The target is a subunit of the trafficking protein particle complex from the yeast family Pichiaceae. Its site is a mostly helical surface with an adjoining strand and loop, where acidic side chains border a hydrophobic patch. Structures and outcomes here are all computed predictions, with no assay behind them.

Target sequence: MSYYFVILGSTNEPLYELDIGTYRQNGDGSINFPAEINELKQFIANASLDILENVQFKSNQIFFKNIDSFYGYSIDIYLTQGNTKFVILTNCKNYDESIRQFCIEINEIYVKKILSPFYDSNTPIRSKVFDAKVRQLVKKYL

Starting nanobody: QVQLQESGGGLVQPGGSLRLSCAASGTDISKSLTGWYRQAPGKERELVASIYRRGRTYYAESVEGRFTISRDNVKNTLYLQMNSLKPEDTAMYYCRDLTKNSWGQGTQVTVSS

Folding the sequences together gives this model.
Amino acid sequence: MSYYFVILGSTNEPLYELDIGTYRQNGDGSINFPAEINELKQFIANASLDILENVQFKSNQIFFKNIDSFYGYSIDIYLTQGNTKFVILTNCKNYDESIRQFCIEINEIYVKKILSPFYDSNTPIRSKVFDAKVRQLVKKYL
Amino acid sequence: QVQLQESGGGLVQPGGSLRLSCAASGTDISKSLTGWYRQAPGKERELVASIYRRGRTYYAESVEGRFTISRDNVKNTLYLQMNSLKPEDTAMYYCRDLTKNSWGQGTQVTVSS
């Protein structure tokens, strides 16, 4: 089972991307995306925002689970207050609450990062400290 | 169930054009991620182009600028316009509904002088 996690900025540019293999059920953390999904995952993440536009102003939701599905994969979106989107593509089933909690804590570290005087807004996040914190949250929830 | 039927393949000279069609039933292509794949002799099947909701498109680098994917939601039909064809475009071309994980039977495109 695998996850693709991407942070899309206010103009939908990728700020951070991570491919995630699960350690659950004695997994070894290996990433098992089919080649076609691996080629399309960034396109799918961006295109899923079109579905979000149809629904986001009709509710007070900030976490949109299973907004679409492709080839046994589902897409969850967490909408931040700054119009940044956390998009998760996965073939894992019944992990929606874990994904929600992951996004909540990701948002806490993301907000601290973008408020830093050393960070240029809407630029790729290249911090190794940020990456390590994301990877700790991966192990905690995913 | 889902049925996908390709047509429009054939023999064409380098620099020529062809338009492939894929008639779909049992699926609503306006709500699906659909696309064209190709398989040349001795090679793996590869994605050529895809189209998603609101008409967002993706193209492989090898065909970008030369190929155009489109659809007619009324006819439930997917299209691939292939311009400036090269010998390396020679392949069996397949229509696929990625959302439903369904394949067509393929149509042959041959580009040779």
């Amino acid at each position: 089972m695998s996850y693709y996690f991407v942070i899309l900025g206010s103009t939908n540019e990728p700020l951070y991307e991570l491919d995630i293999g699960t350690y659950r059920q004695n997994g070894d953390g290996s990433i098992n995306f089919p080649a076609e999904i691996n080629e399309l995952k960034q396109f799918i993440a961006n295109a899923s925002l079109d579905i979000l536009e149809n629904v986001q102003f009709k509710s007070n939701q900030i976490f949109f689970k299973n907004i679409d599905s492709f080839y046994g994969y589902s897409i969850d979106i967490y909408l931040t207050q700054g119009n940044t989107k956390f998009v998760i593509l996965t073939n894992c089933k019944n992990y929606d609450e874990s994904i929600r909690q992951f996004c909540i804590e990701i948002n806490e570290i993301y907000v601290k990062k973008i408020l830093s005087p050393f960070y240029d807004s809407n630029t790729p996040i290249r911090s190794k400290v940020f990456d390590a914190k994301v990877r700790q949250l991966v192990k905690k929830y995913l | 169930q889902v049925q996908l039927q390709e047509s429009g393949g054939g023999l064409v000279q380098p620099g020529g054009s062809l338009r492939l069609s894929c008639a779909a039933s049992g699926t609503d292509i306006s709500k699906s991620l659909t696309g064209w794949y190709r398989q040349a002799p001795g090679k793996e099947r590869e994605l050529v182009a895809s189209i998603y909701r609101r008409g967002r498109t993706y193209y492989a680098e090898s065909v970008e600028g030369r190929f155009t994917i489109s659809r007619d939601n009324v006819k439930n039909t997917l299209y691939l316009q292939m311009n400036s064809l090269k010998p390396e475009d020679t392949a069996m071309y397949y229509c696929r509904d990625l959302t439903k994980n369904s394949w067509g039977q393929g149509t042959q495109v041959t580009v040779s002088s």

Numbering is sequential along each chain and follows no antibody scheme. The target's hydrophobic patch includes Leu40, Phe43, Ile44, Ala47, Ile51 and Phe70, and its acidic residues are Glu36, Glu39, Asp50, Glu53 and Asp68. Each step makes one or more replacements in the reference, the best design so far, and is judged against it.

## Step 1: Y52V

Scoring of Y52V against the target places it below the reference in predicted binding. Tyr52, in CDR2, lies against the target's Phe43 and Ala47 and hydrogen bonds to Asp68. Valine is shorter and has no hydroxyl, so it probably cannot span helix and strand, although the variant has no reliable pose to confirm this.

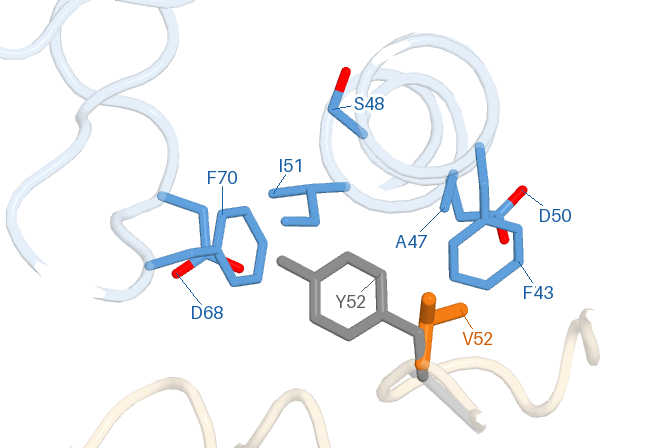
Y52V laid onto the earlier design's pose, with the old side chain gray, the new one orange, and target residues including Phe43, Ala47 and Asp68 blue. Throughout, dashed lines are the polar contacts of just the one model drawn; the text counts only contacts that most of the models share.

## Step 2: R56W

The predicted outcome of R56W is a loss of binding. Arg56, also in CDR2, runs along the target's Phe43, Ala47 and Asp50 and forms a salt bridge with that aspartate. The tryptophan variant cannot be placed with confidence, and either the missing charge or the rigid bulk could be responsible.

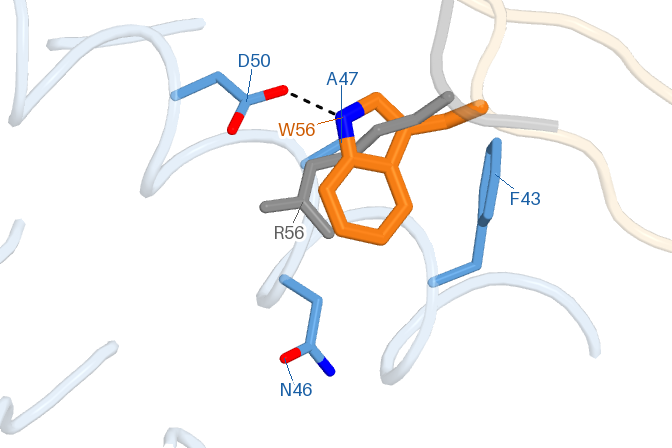
R56W beside target Phe43, Asn46, Ala47 and Asp50.

## Step 3: Y52D + T57I

Computed binding is weaker for Y52D + T57I. Aspartate removes the ring that covers target Phe43 and Ala47 and would bring a negative charge toward Asp68, while the binder's Thr57 only grazes Phe43. I suspect position 52, but no dependable pose emerges and the two replacements are not separated.

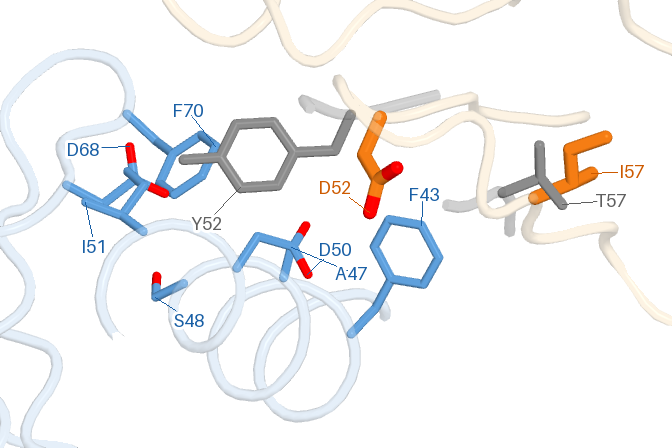
Y52D + T57I with target residues including Phe43, Ala47 and Asp68.

## Step 4: R56S

The prediction puts R56S about level with the reference. Serine gives up the salt bridge to target Asp50 and the packing against Ala47, but still touches Phe43 and hydrogen bonds to Asp50. The binder's Tyr52 also picks up target Ser48. These contacts may offset the loss in this background, but with no gain, Arg56 stays.

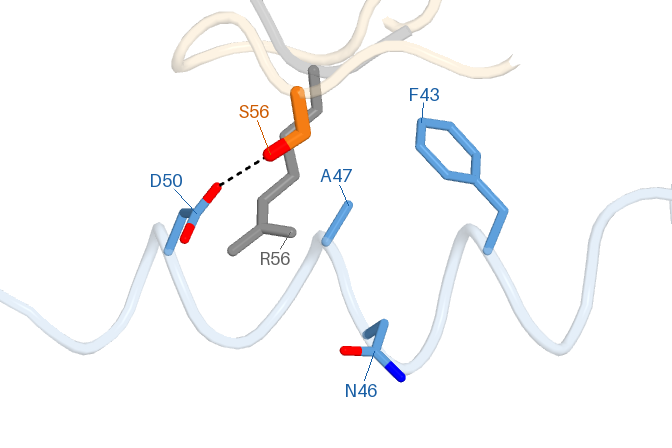
R56S near target Phe43, Ala47 and Asp50.

## Step 5: L33W

The outcome of L33W is a predicted gain in binding. Leu33, in CDR1, reaches only the target's Ile44, whereas tryptophan spreads over Leu40, Phe43, Ile44 and Phe70, plausibly burying more of the hydrophobic patch.

Elsewhere, framework Tyr37 gains a hydrogen bond to target Glu36 and the binder's Tyr52 reaches Ile51. The binder's Arg56 trades packing on Asp50 for packing on Asn46 while keeping its salt bridge. Trp33 is carried forward.

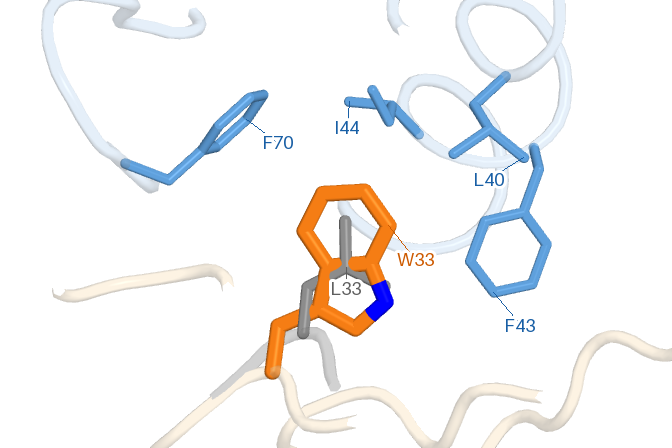
L33W among target Leu40, Phe43, Ile44 and Phe70.

## Step 6: T99H

Tighter binding is computed for T99H. Thr99, in CDR3, merely brushes the target's Phe70 and Tyr71. Histidine rests against Phe70 and hydrogen bonds to Asp68, so a ring with polar nitrogens seems well suited to this meeting of an aromatic residue and an acid. The binder's Tyr58 adds packing on Glu39, while its Asn101 loses Tyr71. His99 joins Trp33 in the reference.

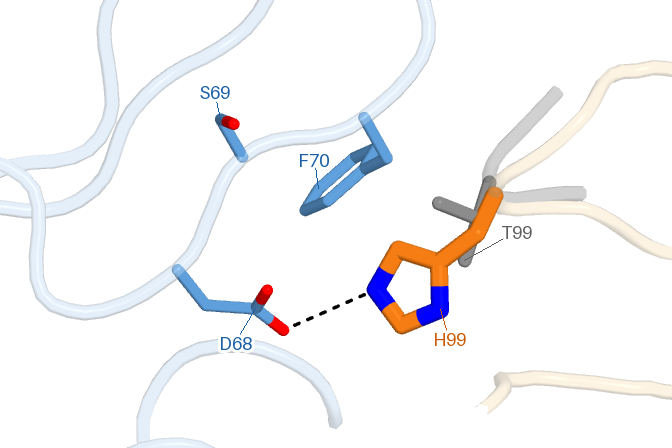
T99H beside target Asp68, Ser69 and Phe70.

## Step 7: R56H

Scoring places R56H far below the reference in predicted binding. Histidine still lies on the target's Phe43 and Ala47 and now packs against Asp50, but it loses Asn46, and a hydrogen bond replaces the salt bridge. Being shorter and mostly uncharged, it is probably a poorer partner for Asp50 than arginine.

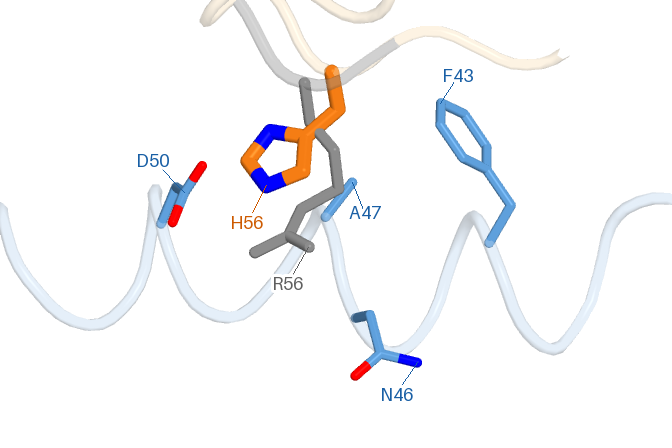
R56H with target Phe43, Asn46, Ala47 and Asp50.

## Step 8: R54W + T57L

The modelled outcome of R54W + T57L is a loss of binding. In the current reference, CDR2 Arg54 contacts only target Asp50, and tryptophan extends this to Ile51 and Asn54. The binder's Leu57, like the threonine before it, hardly meets Phe43.

Meanwhile, the binder's Tyr58 loses both its hydrogen bond and its packing with Glu39. That may outweigh the added contacts, though neither replacement can be blamed alone. Both are discarded.

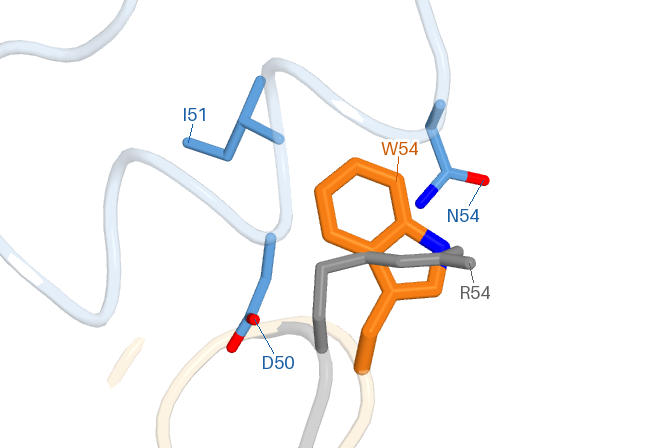
R54W near target Asp50, Ile51 and Asn54.

## Step 9: R53K

Computed binding is essentially unaltered by R53K. At this CDR2 position, lysine does what arginine does, leaning on the target's Ile51 and forming a salt bridge with Asp68. Either long, positive side chain appears to serve, and the reference keeps Arg53.

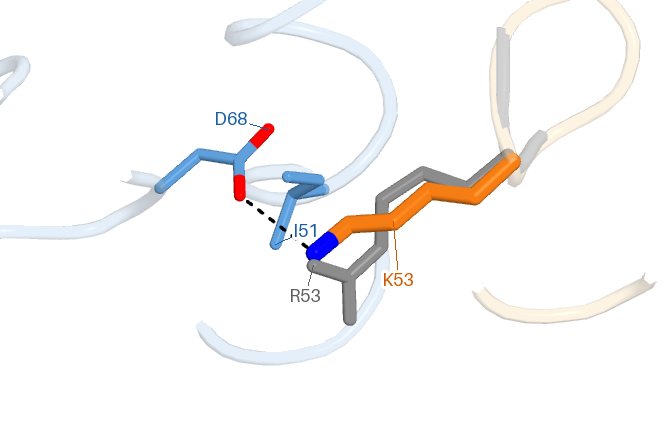
R53K with target Ile51 and Asp68.

## Step 10: R54E + R56L

The prediction ranks R54E + R56L far below the reference. Both arginines contact target Asp50, Arg56 through a salt bridge. The pair removes two positive charges and adds a negative one beside an acidic stretch of helix. Poor charge matching is a reasonable inference, but there is no trustworthy pose to inspect.

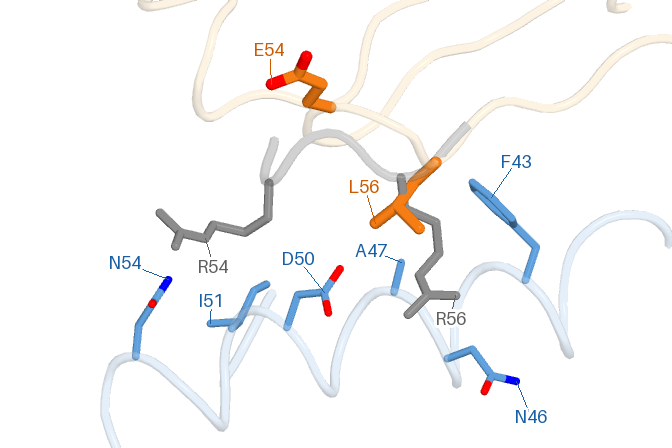
R54E + R56L with target residues including Phe43, Asp50 and Asn54.

## Step 11: R56S

The predicted outcome of R56S, now made alongside Trp33 and His99, is a large loss of binding. Serine again touches target Phe43 and hydrogen bonds to Asp50, giving up the salt bridge and the packing on Asn46 and Ala47. The binder's Tyr58 also loses its packing against Glu39.

The same replacement is neutral in step 4 with the same serine contacts, so those contacts do not explain the difference. Tolerance in one background need not carry over to another.

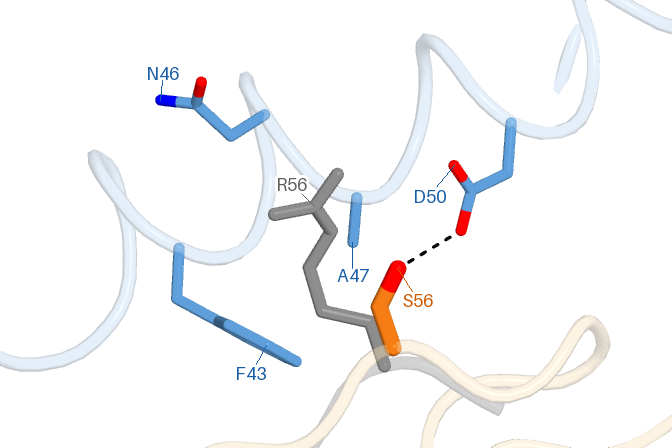
R56S beside target Phe43, Asn46, Ala47 and Asp50.

## Step 12: R56N

Much weaker binding is computed for R56N. Asparagine preserves the packing on the target's Phe43 and Ala47 but engages neither Asn46 nor Asp50. Covering the hydrophobic part of the helix is apparently not enough in this reference, and Arg56 remains.

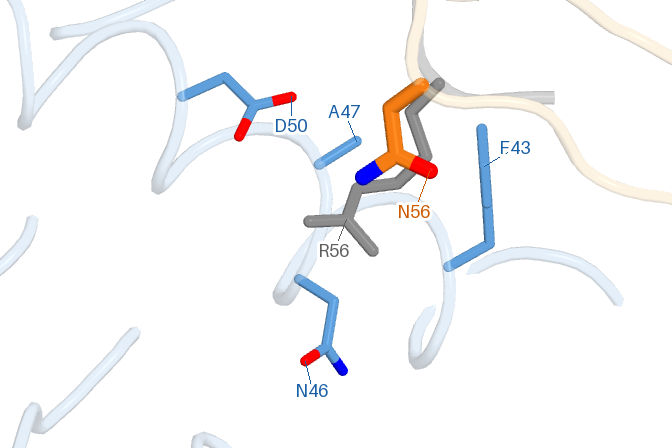
R56N near target Phe43, Asn46, Ala47 and Asp50.

## Step 13: H99M

Scoring of H99M puts its predicted binding far below the reference. Methionine might still lie against target Phe70, but it has no ring and cannot donate histidine's hydrogen bond to Asp68. The variant finds no convincing pose, so which feature matters more is uncertain. His99 is retained.

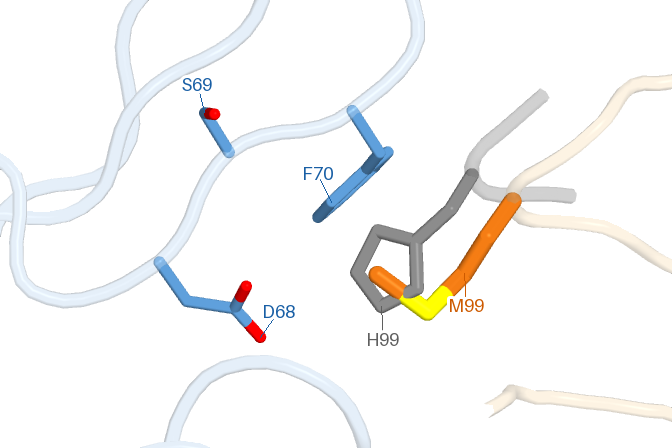
H99M with target Asp68, Ser69 and Phe70.

## Step 14: W33L + R54K

The outcome of W33L + R54K is a predicted gain in binding. The restored leucine holds the target's Phe43 and Ile44 but releases Leu40 and Phe70. Lysine keeps arginine's packing on target Asp50 and adds a salt bridge to Glu53.

Other binder residues readjust. Leu47 gains packing on Glu39, Arg56 on Asp50 and Leu98 on Glu36, while Tyr52 leaves Ile51, Arg56 leaves Asn46, and Arg53 loses its salt bridge to Asp68. The new salt bridge may contribute, but neither replacement is tested alone in this background. Both are carried forward.

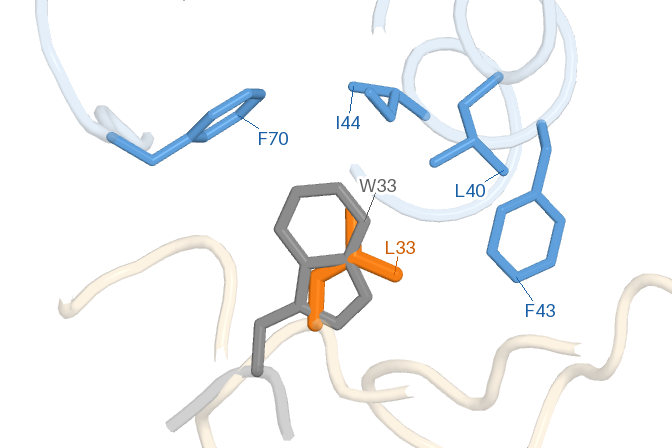
W33L among target Leu40, Phe43, Ile44 and Phe70.

## Step 15: L98R

Computed binding is far weaker for L98R. Leu98, in CDR3, nestles against the target's Glu36, Phe70 and Tyr71, and with arginine there the complex cannot be modelled confidently. Despite the nearby acid, a long, charged side chain probably fits poorly where leucine meets two aromatic rings.

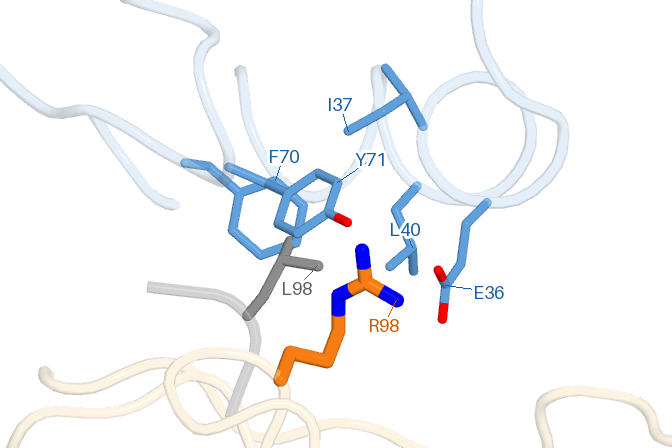
L98R with target residues including Glu36, Phe70 and Tyr71.

## Step 16: R56I + T57N

The prediction places R56I + T57N far below the reference. Isoleucine only skims target Phe43, losing arginine's packing along the helix and its salt bridge to Asp50, while the binder's position 57 remains marginal. Packing also disappears between the binder's Tyr37 and Leu98 and target Glu36, and between its Leu47 and Glu39. Losing Arg56 is the likelier cause, though Asn57 may contribute, and neither replacement is kept.

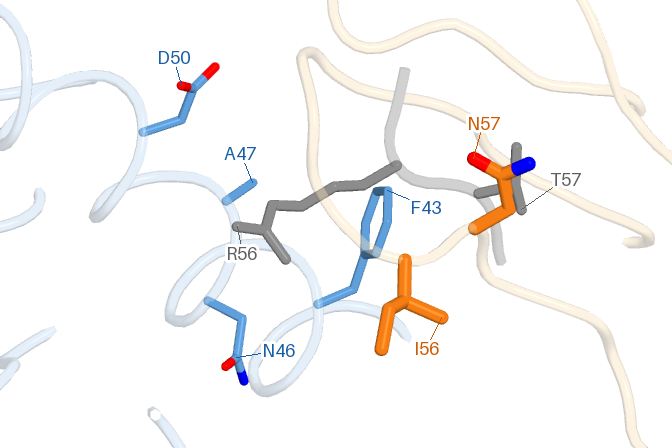
R56I + T57N beside target Phe43, Ala47 and Asp50.

## The resulting design

The best design is the one from step 14, predicted to bind far better than the starting nanobody and with a confidently modelled interface. Because position 33 returns to leucine, it differs from the start only by R54K + T99H.

Final sequence: QVQLQESGGGLVQPGGSLRLSCAASGTDISKSLTGWYRQAPGKERELVASIYRKGRTYYAESVEGRFTISRDNVKNTLYLQMNSLKPEDTAMYYCRDLHKNSWGQGTQVTVSS

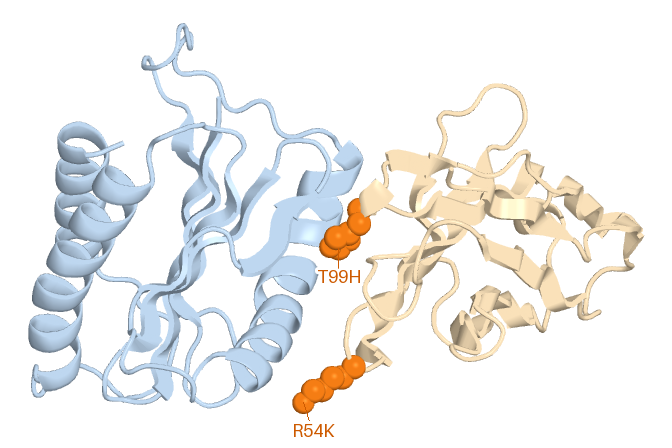
The whole final complex, with the target pale blue, the binder pale orange, and the side chains that differ from the start as orange spheres.

## What this target wants

The predictions favor a binder that covers the hydrophobic patch while pairing with the acids around it. In CDR2, that means Tyr52 and Tyr58, whose rings meet target Phe43 and which hydrogen bond to Asp68 and Glu39 respectively. It also means long, positive side chains: arginine or lysine at 53, lysine at 54 facing target Glu53, and above all arginine at 56, lying along the helix to reach Asp50.

In CDR3, the favored arrangement has histidine at 99 against target Asp68 and Phe70, leucine at 98 against Phe70 and Tyr71, and Arg96 paired with Glu36. Framework Tyr37 and Leu47 add contacts, although they, like Tyr58 and Arg96, are never varied. Binder position 33 suits a hydrophobic side chain over target Ile44, with tryptophan helping in the starting background and leucine sufficient in the final one.

The predictions argue against shrinking the binder's Tyr52, putting arginine at 98 or methionine at 99, and stripping positive charge from CDR2. No replacement of Arg56 improves predicted binding, and even serine, tolerated at first, is costly once the rest of the interface has changed.